The target was 3-dehydroquinate dehydratase from Propionimicrobium.

Target sequence: MNSTRIGNLSLAPGQRPKIIVPIACASPEEAVDAARAIGASSADMAELRVDVLSETDLPALLDEIRNALAGKPLLFTFRTAAEGGSEVTPERYLSLIQTAAGHDGVDAIDIELASPVFDEAMKIAGSKPVVASFHDFSATPSNKEMEAKLRKMKEAGAQIAKIAVTANSPVDVARLLEVTARCAKDFCVLTIAMGKDGAVSRICGQAFGSVATFATIRDSSAPGQLSLEDTQAGLDQFDL

Starting minibinder: MTFAEILQSLMNDEDFAAIQQKLMETGDIDGSLEAVKRLHREKFGTEMSDEDAFKMRAHFVRMFPA

In silico complex, binder last:
């Protein structure tokens, strides 16, 4: 069986991809406001980017975000500096995972495959669904490497195996989509080709088996965003 | 200037548009942040505060999610 659940969502290859909207705010107060906007929107779930959040009482903030999301699930993510986020010691990374694992406001936890403490983090996550992840901000690795990473994530017990890679040409996007289709026969994957050439990968997932995608709520001060509305419209074209 | 005012001013700037386009093409948040700090100095005559730089990073993450 290659379906999974996160909170009240069922995810499976061939279904309409779920739209994840990140909460990426330095201010805890702004993060709650963003959660409220997501809860009122057409998004399927939120992601809290803890790596860009100022120091705060995280359990208390997670309670507030849970209430603001109005039943939509939350993915808890600390993106590390090696993969485009913030510096963190292995010990603090595990402590954050422990907090997430024990909190009712967290429906899934992102754990980086390349983390030096990946195996321990997976154990600490316990029964919480895991999105195991890998990011390459330079290139699209070989198909063999991408498939091996996705399969390692699944073998480690992840509910969703995620890669986000950088496409430097349309051929790179085609390579990612081939790997997506191949792995989606066996387990839940989430694949993104970053960069200008990769925009199609954010909307075509239903055809290739990716179970989710990312978008943002449109902000009038930031034209050119990957908006929720545009992503919905793109997904509609593939929901045949 | 508040961060919101800074961002609104930068969104009208051709050099900022180029920085965001390069970020979209490369995913290089750290390099893009350094470029925007340089633009801030050129455009406003002051260094971007650490607080505003932190907020700019969150903006880039929000704008180009993965």
């Amino acid at each position: 069986m290659n379906s999974t659940r996160i909170g009240n969502l069922s995810l499976a290859p061939g279904q309409r991809p779920k739209i994840i909207v990140p909460i990426a705010c330095a201010s805890p107060e702004e993060a709650v406001d963003a959660a409220r906007a997501i809860g009122a929107s057409s998004a399927d779930m939120a992601e809290l980017r803890v790596d860009v959040l100022s120091e705060t009482d995280l359990p208390a903030l997670l309670d507030e975000i849970r209430n603001a999301l109005a039943g939509k699930p939350l993915l808890f993510t600390f993106r590390t500096a090696a993969e485009g986020g913030s510096e963190v010691t292995p010990e603090r990374y595990l402590s954050l995972i422990q907090t997430a694992a024990g909190h009712d406001g967290v429906d899934a936890i992102d754990i980086e495959l390349a983390s030096p403490v990946f195996d321990e983090a997976m154990k600490i996550a316990g029964s919480k669904p895991v999105v195991a992840s890998f990011h390459d901000f330079s290139a699209t690795p070989s198909n063999k490497e991408m498939e091996a990473k996705l399969r390692k994530m699944k073998e480690a017990g992840a509910q969703i195996a995620k890669i986000a890679v950088t496409a430097n040409s349309p051929v790179d996007v085609a390579r990612l989509l081939e790997v997506t289709a191949r792995c989606a026969k066996d387990f839940c994957v989430l694949t993104i080709a970053m960069g200008k050439d990769g925009a199609v990968s954010r909307i075509c997932g239903q055809a290739f088996g990716s179970v989710a995608t990312f978008a943002t709520i449109r902000d009038s001060s930031a034209p050119g965003q990957l908006s929720l509305e545009d992503t919905q419209a793109g997904l509609d074209q593939f929901d045949l | 200037m508040t961060f919101a005012e800074i961002l609104q001013s930068l969104m009208n700037d051709e050099d900022f548009a180029a920085i965001q386009q390069k970020l979209m093409e490369t995913g290089d948040i750290d390099g893009s942040l350094e470029a925007v700090k340089r633009l801030h100095r050129e455009k406003f005559g002051t260094e971007m505060s650490d607080e505003d730089a932190f907020k700019m990073r969150a903006h880039f993450v929000r704008m180009f999610p993965a």

All structures and binding effects below were computed, not measured.

Predicted binding improved after the binder changes Arg57Lys and Pro65Ile. In the binder's fourth helix, Arg57 had hydrogen-bonded to the backbone of target Gly84 and Gly85, whereas Lys57 bonded to and rested against Ser86. In the binder's tail, Ile65 kept proline's packing on target Pro22 and Phe214 and its backbone hydrogen bond to Arg202, and exchanged Ala215 for Thr216 and Gln225. A branched hydrophobe may fill that site better, but the pose also shifted, and neither change could be credited alone. This mutant became the baseline.

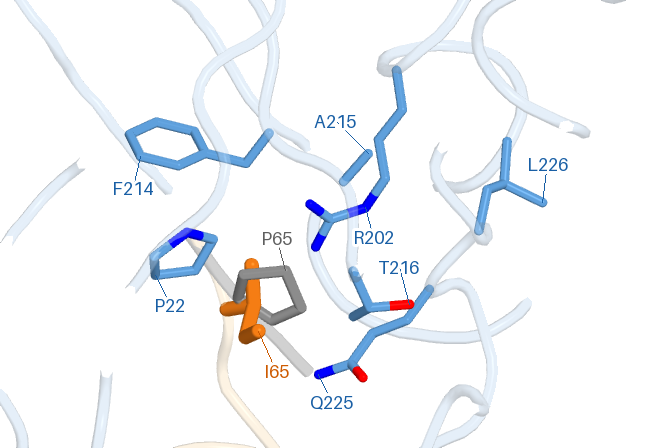
Pro65Ile among target Pro22, Arg202, Phe214, Thr216 and Gln225, with the old side chain gray, the new one orange and target residues blue. Here and below, any dashes link polar atoms that lie close in one sampled model; a bond that most other predictions lack is treated as absent in the text.

Ala58Met with Phe64Leu: probably a far worse binder, by prediction. Binder Ala58 had sat against target Cys25 and Val52, and Phe64, in the tail, against target Phe137. The mutant could not be placed reliably on the target. Methionine may have been too large, or leucine a poor substitute in an aromatic pairing. Both were discarded.

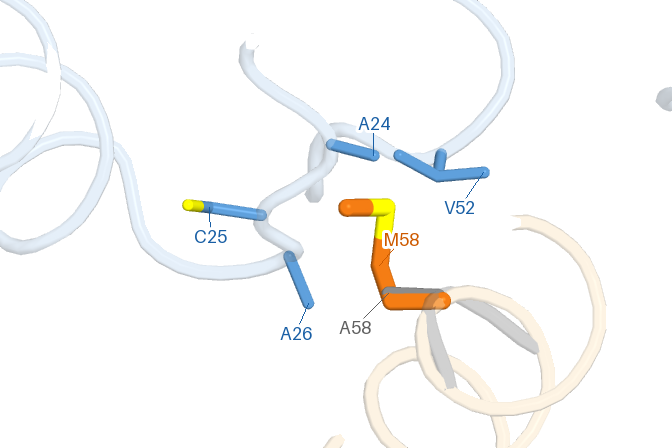
Ala58Met laid onto the baseline pose, near target Ala24, Cys25, Ala26 and Val52.

Glu25Arg with Ile65Met was computed against the baseline; the outcome was negative for binding. Position 25, in the binder's second helix, only grazed target Phe137 and Ser138 with either charge. Met65 kept isoleucine's partners and added target Ala215, while binder Val61 gained target Arg49 and binder Ala66 lost Ile192. These contacts did not clearly explain the decline, although fixing a flexible methionine in place may carry a cost. The baseline stayed.

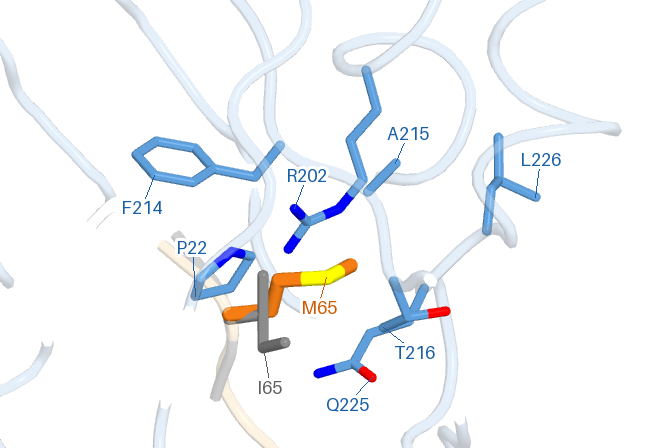
Ile65Met beside target Pro22, Phe214, Ala215, Thr216 and Gln225.

In the presence of Lys57Gln and Val61Ile, modelled binding appeared greatly diminished. Binder Lys57 had bonded to target Ser86, and Val61, a helical turn along, had touched target Val52. No dependable pose emerged for the mutant, which was dropped. Glutamine removed charge and reach while isoleucine added bulk, and either could have unseated the helix.

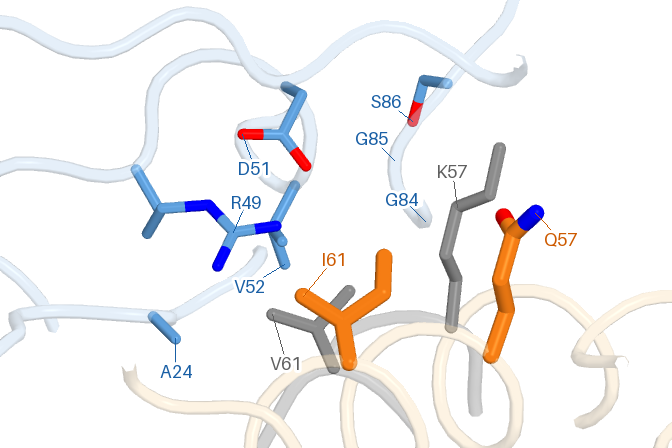
Val61Ile and Lys57Gln with target Ala24, Arg49, Val52 and Gly84 to Ser86.

What Lys57Tyr produced was much weaker predicted binding. With the lysine that bonded to target Ser86 replaced, the binder found no convincing placement. This single change showed that position 57 mattered in itself, perhaps because a rigid, neutral ring cannot meet that target loop as a flexible amine can. Lysine was retained.

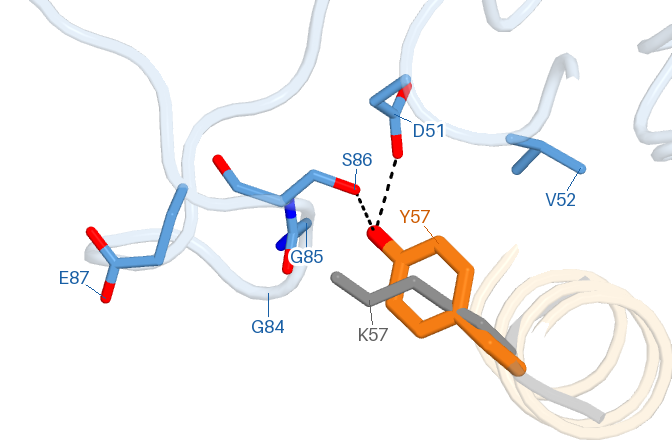
Lys57Tyr near target Asp51, Val52 and Gly84 to Glu87.

Phe54Ser with Val61Tyr made computed binding much weaker. Binder Phe54 had leaned on target Ser54, and binder Val61 on target Val52; the mutant's pose was too uncertain to read. Shrinking the first side chain may have removed useful surface, and enlarging the second may have caused crowding. Neither change was kept.

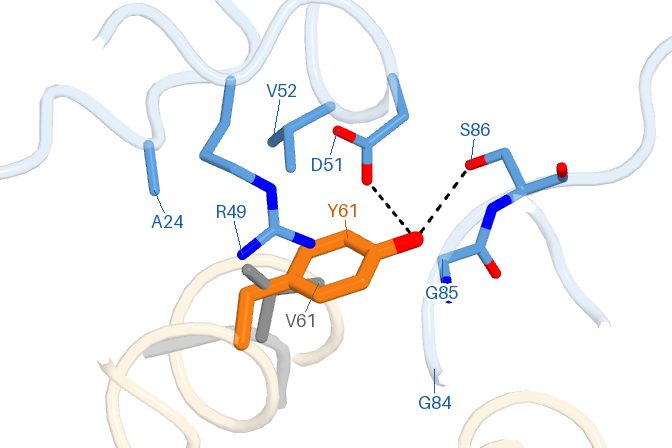
Val61Tyr with target Ala24, Arg49, Asp51 and Val52.

Predicted binding deteriorated sharply after Ala58Lys and Phe64Lys. Both put a charge where the binder had made nonpolar contacts, with target Cys25 and Val52 at position 58 and target Phe137 at position 64. No reliable complex resulted, plausibly because burying a lysine without a polar partner is costly. The pair was rejected.

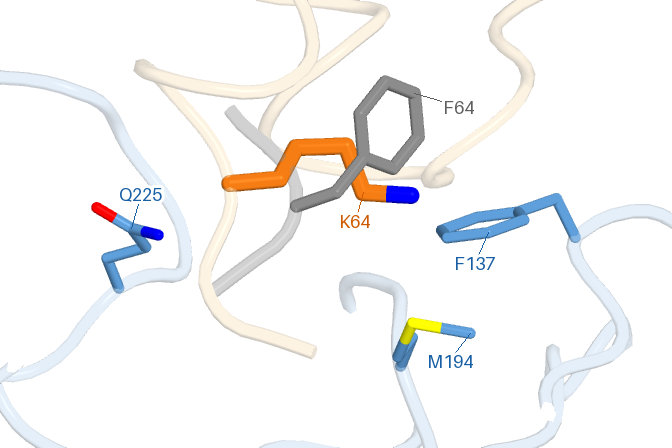
Phe64Lys beside target Phe137, Met194 and Gln225.

Ile65Lys: expected to be a far worse binder. Isoleucine had nestled among target Pro22, Phe214, Thr216 and Gln225, and lysine alone was enough to leave the pose unresolved. The likely reason was a positive charge entering a largely hydrophobic site next to target Arg202. Ile65 stayed in the baseline.

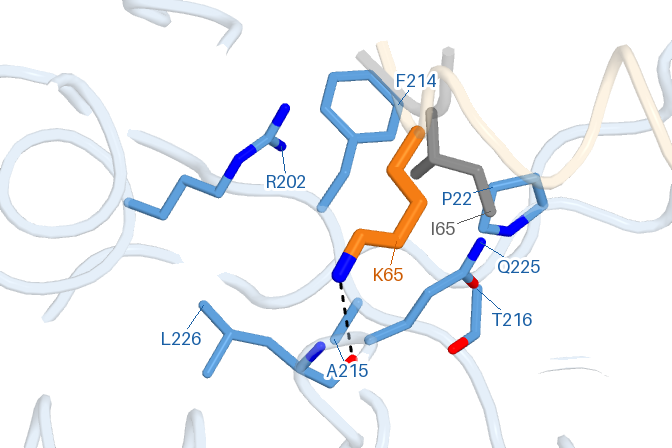
Ile65Lys among target Pro22, Arg202, Phe214, Thr216 and Leu226.

Computed against the baseline, Met63Phe with Ala66Gly came out negative for binding. The backbone of binder Met63 had bonded to target Gln225, whereas Phe63 merely brushed Thr216. The terminal Ala66 had touched target Ile192 and Met194 and bonded through its backbone to Lys162; Gly66 bonded to Arg79 instead. Binder Arg62 also lost its bond to target Ala24. Removing the alanine methyl may have loosened the tail, though the two changes were not separated. Both were dropped.

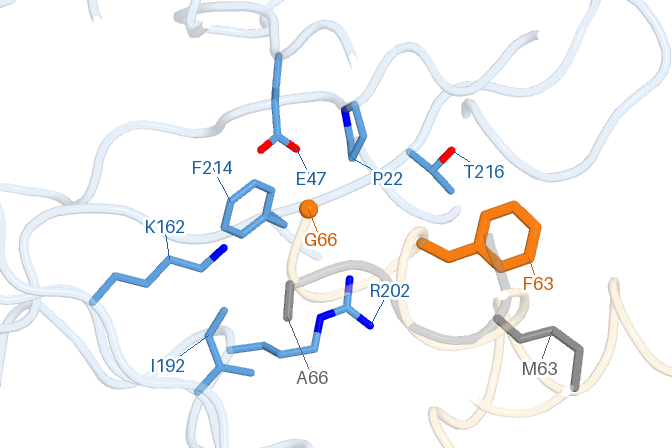
Ala66Gly and Met63Phe with target Lys162, Ile192, Arg202, Phe214 and Thr216.

In the presence of Phe54Arg, predicted binding appeared enhanced. Phenylalanine had only rested against target Ser54. Arginine lay along both Leu53 and Ser54 of that target loop and hydrogen-bonded to the Leu53 backbone. Its long stem apparently preserved packing while its tip supplied a donor that the ring lacked. This mutant became the baseline.

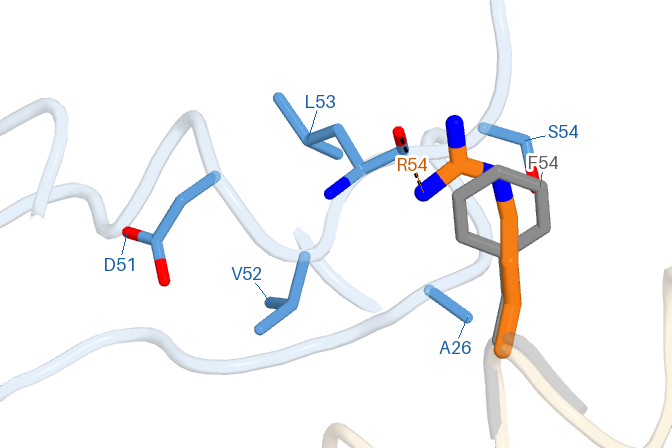
Phe54Arg near target Ala26 and Asp51 to Ser54.

What Met24Thr and Thr26Ser produced together was tighter modelled binding. Both lay in the binder's second helix, where position 24 still touched target Pro223 and position 26 still skimmed Phe137, so local contacts explained little. Elsewhere, backbone bonds to target Gln225 formed at binder Phe64 and Ile65 in place of the one at Met63, and binder Asp30 no longer sat near the like-charged target Glu87. The smaller side chains may have let the binder settle more favorably. Both were carried forward.

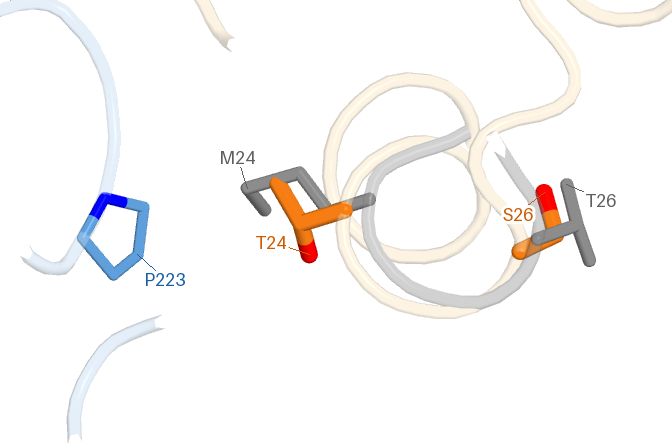
Met24Thr and Thr26Ser with target Pro223.

Lys57His made predicted binding much weaker. Lysine had bonded to target Ser86 and the Gly85 backbone, whereas histidine held no consistent contact and the binder took a different pose. Like tyrosine and glutamine, the mostly neutral histidine lacks the combination of length and positive charge that this loop seemed to prefer. The baseline was unchanged.

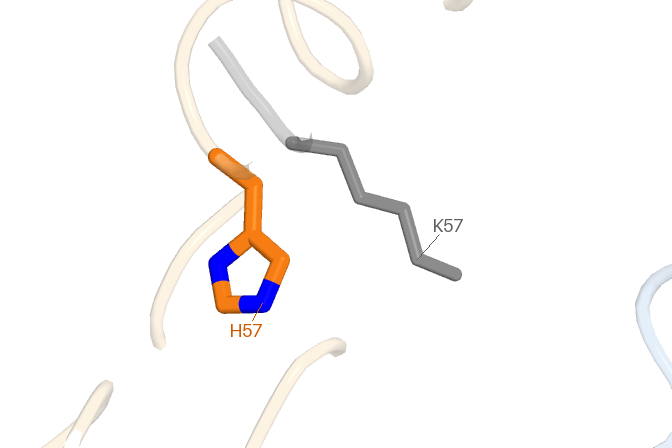
Lys57His with the old binder laid onto the new pose, where no target residue was near enough to draw.

Computed binding deteriorated greatly after Gly27Lys and Arg62Glu. In a binder loop, Lys27 packed against target Phe137, which glycine had hardly reached. Glu62 kept the backbone bond to target Gln225 but lost arginine's packing and hydrogen bond at Ala24, and binder Phe64 lost target Met194 and Gln225. Glutamate cannot donate to a backbone carbonyl, which made it the likelier cause, although Lys27 was not cleared. Neither was retained.

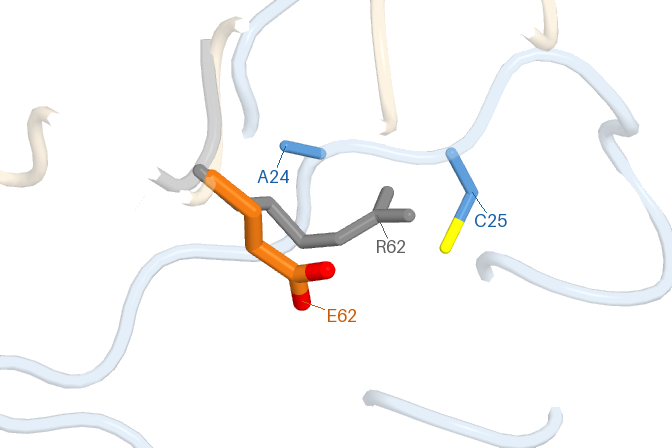
Arg62Glu beside target Ala24 and Cys25.

Arg54His with Ile65Asn: predicted to be a far worse binder. Binder Arg54 had only packed against target Ser54 in this baseline, and His54 added a hydrogen bond to it. Asn65 kept isoleucine's packing partners and bonded to the backbone of target Ala215, but lost the backbone bond to Gln225. Neighboring tail residues lost target Met194 and Ile192. The new hydrogen bonds may not have repaid the cost of burying a polar amide, and the mutant was set aside.

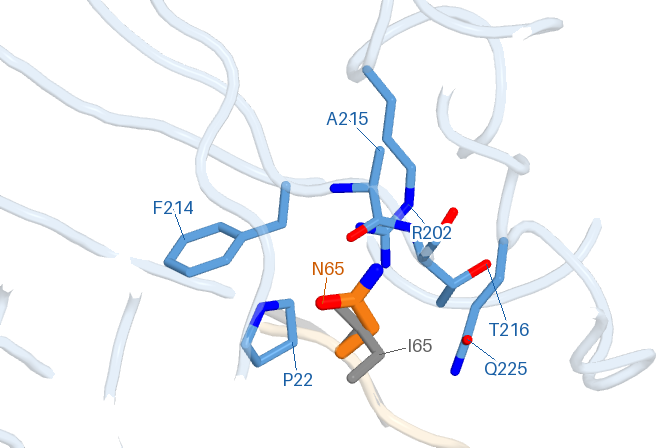
Ile65Asn among target Pro22, Arg202, Phe214, Ala215 and Gln225.

Asp30Leu with Met63Thr was computed against the baseline; the outcome was strongly negative for binding. In the binder's third helix, Asp30 had scarcely met target Gly85, while Leu30 reached Ala81. Thr63 traded methionine's packing on target Ala222 for a backbone bond to Gln225. Binder Val61 gained contacts, but Arg62 lost its bond to target Gln225, and the tail lost packing on Gln225 and Ile192. A beta-branched threonine might have distorted the helix end, though it was not tested alone. Both changes were discarded.

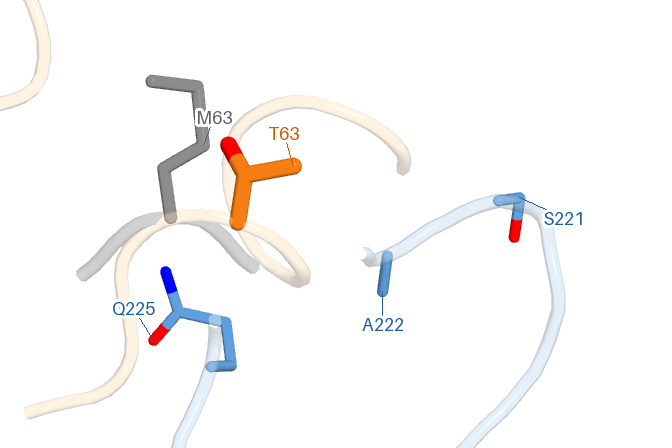
Met63Thr near target Ser221, Ala222 and Gln225.

In the presence of Arg54Tyr, modelled binding appeared sharply diminished. Tyrosine touched target Leu53 as well as Ser54, so lost local packing was not the explanation. However, binder Lys57 lost its bond to target Gly85, Phe64 lost target Met194 and Gln225, and Asp30 again approached target Glu87. The stiff ring may have shifted the binder at the expense of distant contacts. Arginine stayed.

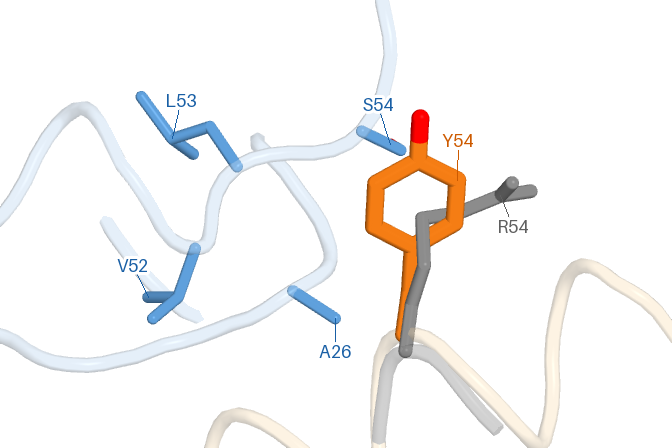
Arg54Tyr with target Ala26, Val52, Leu53 and Ser54.

What Lys55His produced was tighter predicted binding. In the binder's fourth helix, lysine had made only glancing contact with target Ala26, whereas histidine packed against it. A compact ring probably covered that small nonpolar side chain better than a mobile, charged chain did. The change was kept.

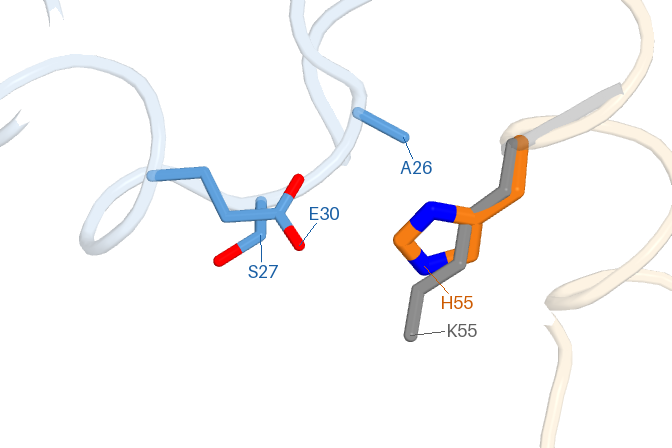
Lys55His beside target Ala26, Ser27 and Glu30.

That mutant was the best design overall, carrying Met24Thr, Thr26Ser, Phe54Arg, Lys55His, Arg57Lys and Pro65Ile. It was predicted to bind far better than the starting design, with a confidently modelled interface.

Final sequence: MTFAEILQSLMNDEDFAAIQQKLTESGDIDGSLEAVKRLHREKFGTEMSDEDARHMKAHFVRMFIA

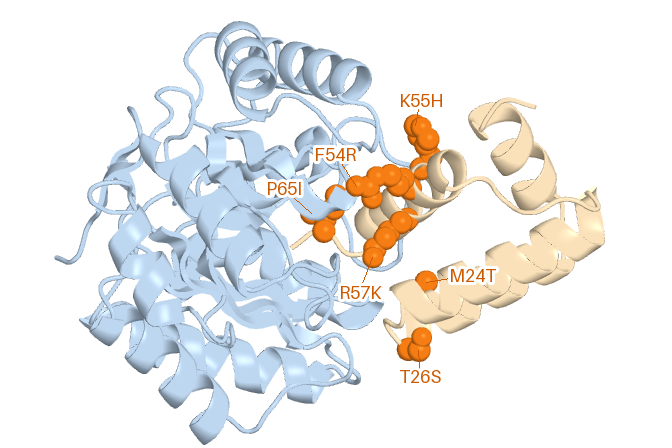
The whole final complex, with the target pale blue, the binder pale orange and side chains that differ from the start as orange spheres.

The predictions favored an interface carried by the binder's fourth helix and tail. Single changes gave the clearest preferences: arginine at 54, able to bond to the backbone of target Leu53; histidine at 55, against target Ala26; and lysine at 57, reaching the target loop around Gly85. Aromatic rings at 54 or 57 were disfavored, as was lysine at 65.

Paired changes gave less certain guidance. They favored small nonpolar residues at binder positions 58 and 61 against target Val52, and arginine at 62, which in the final model bonded to target Ala24 and formed a salt bridge with Asp219. Beyond these, the preferred binder residues were hydrophobic: Met63 on target Ala222, Phe64 on Phe137, Ile65 on Pro22 and Phe214, and Ala66 on Ile192 and Met194, with the tail's backbone bonded to target Lys162, Arg202 and Gln225. The smaller Thr24 and Ser26 suited the binder's second helix as a pair. The predictions argued against extra bulk at 58 or 61, an acid at 62, polar side chains in the tail, and local gains that disturbed contacts elsewhere.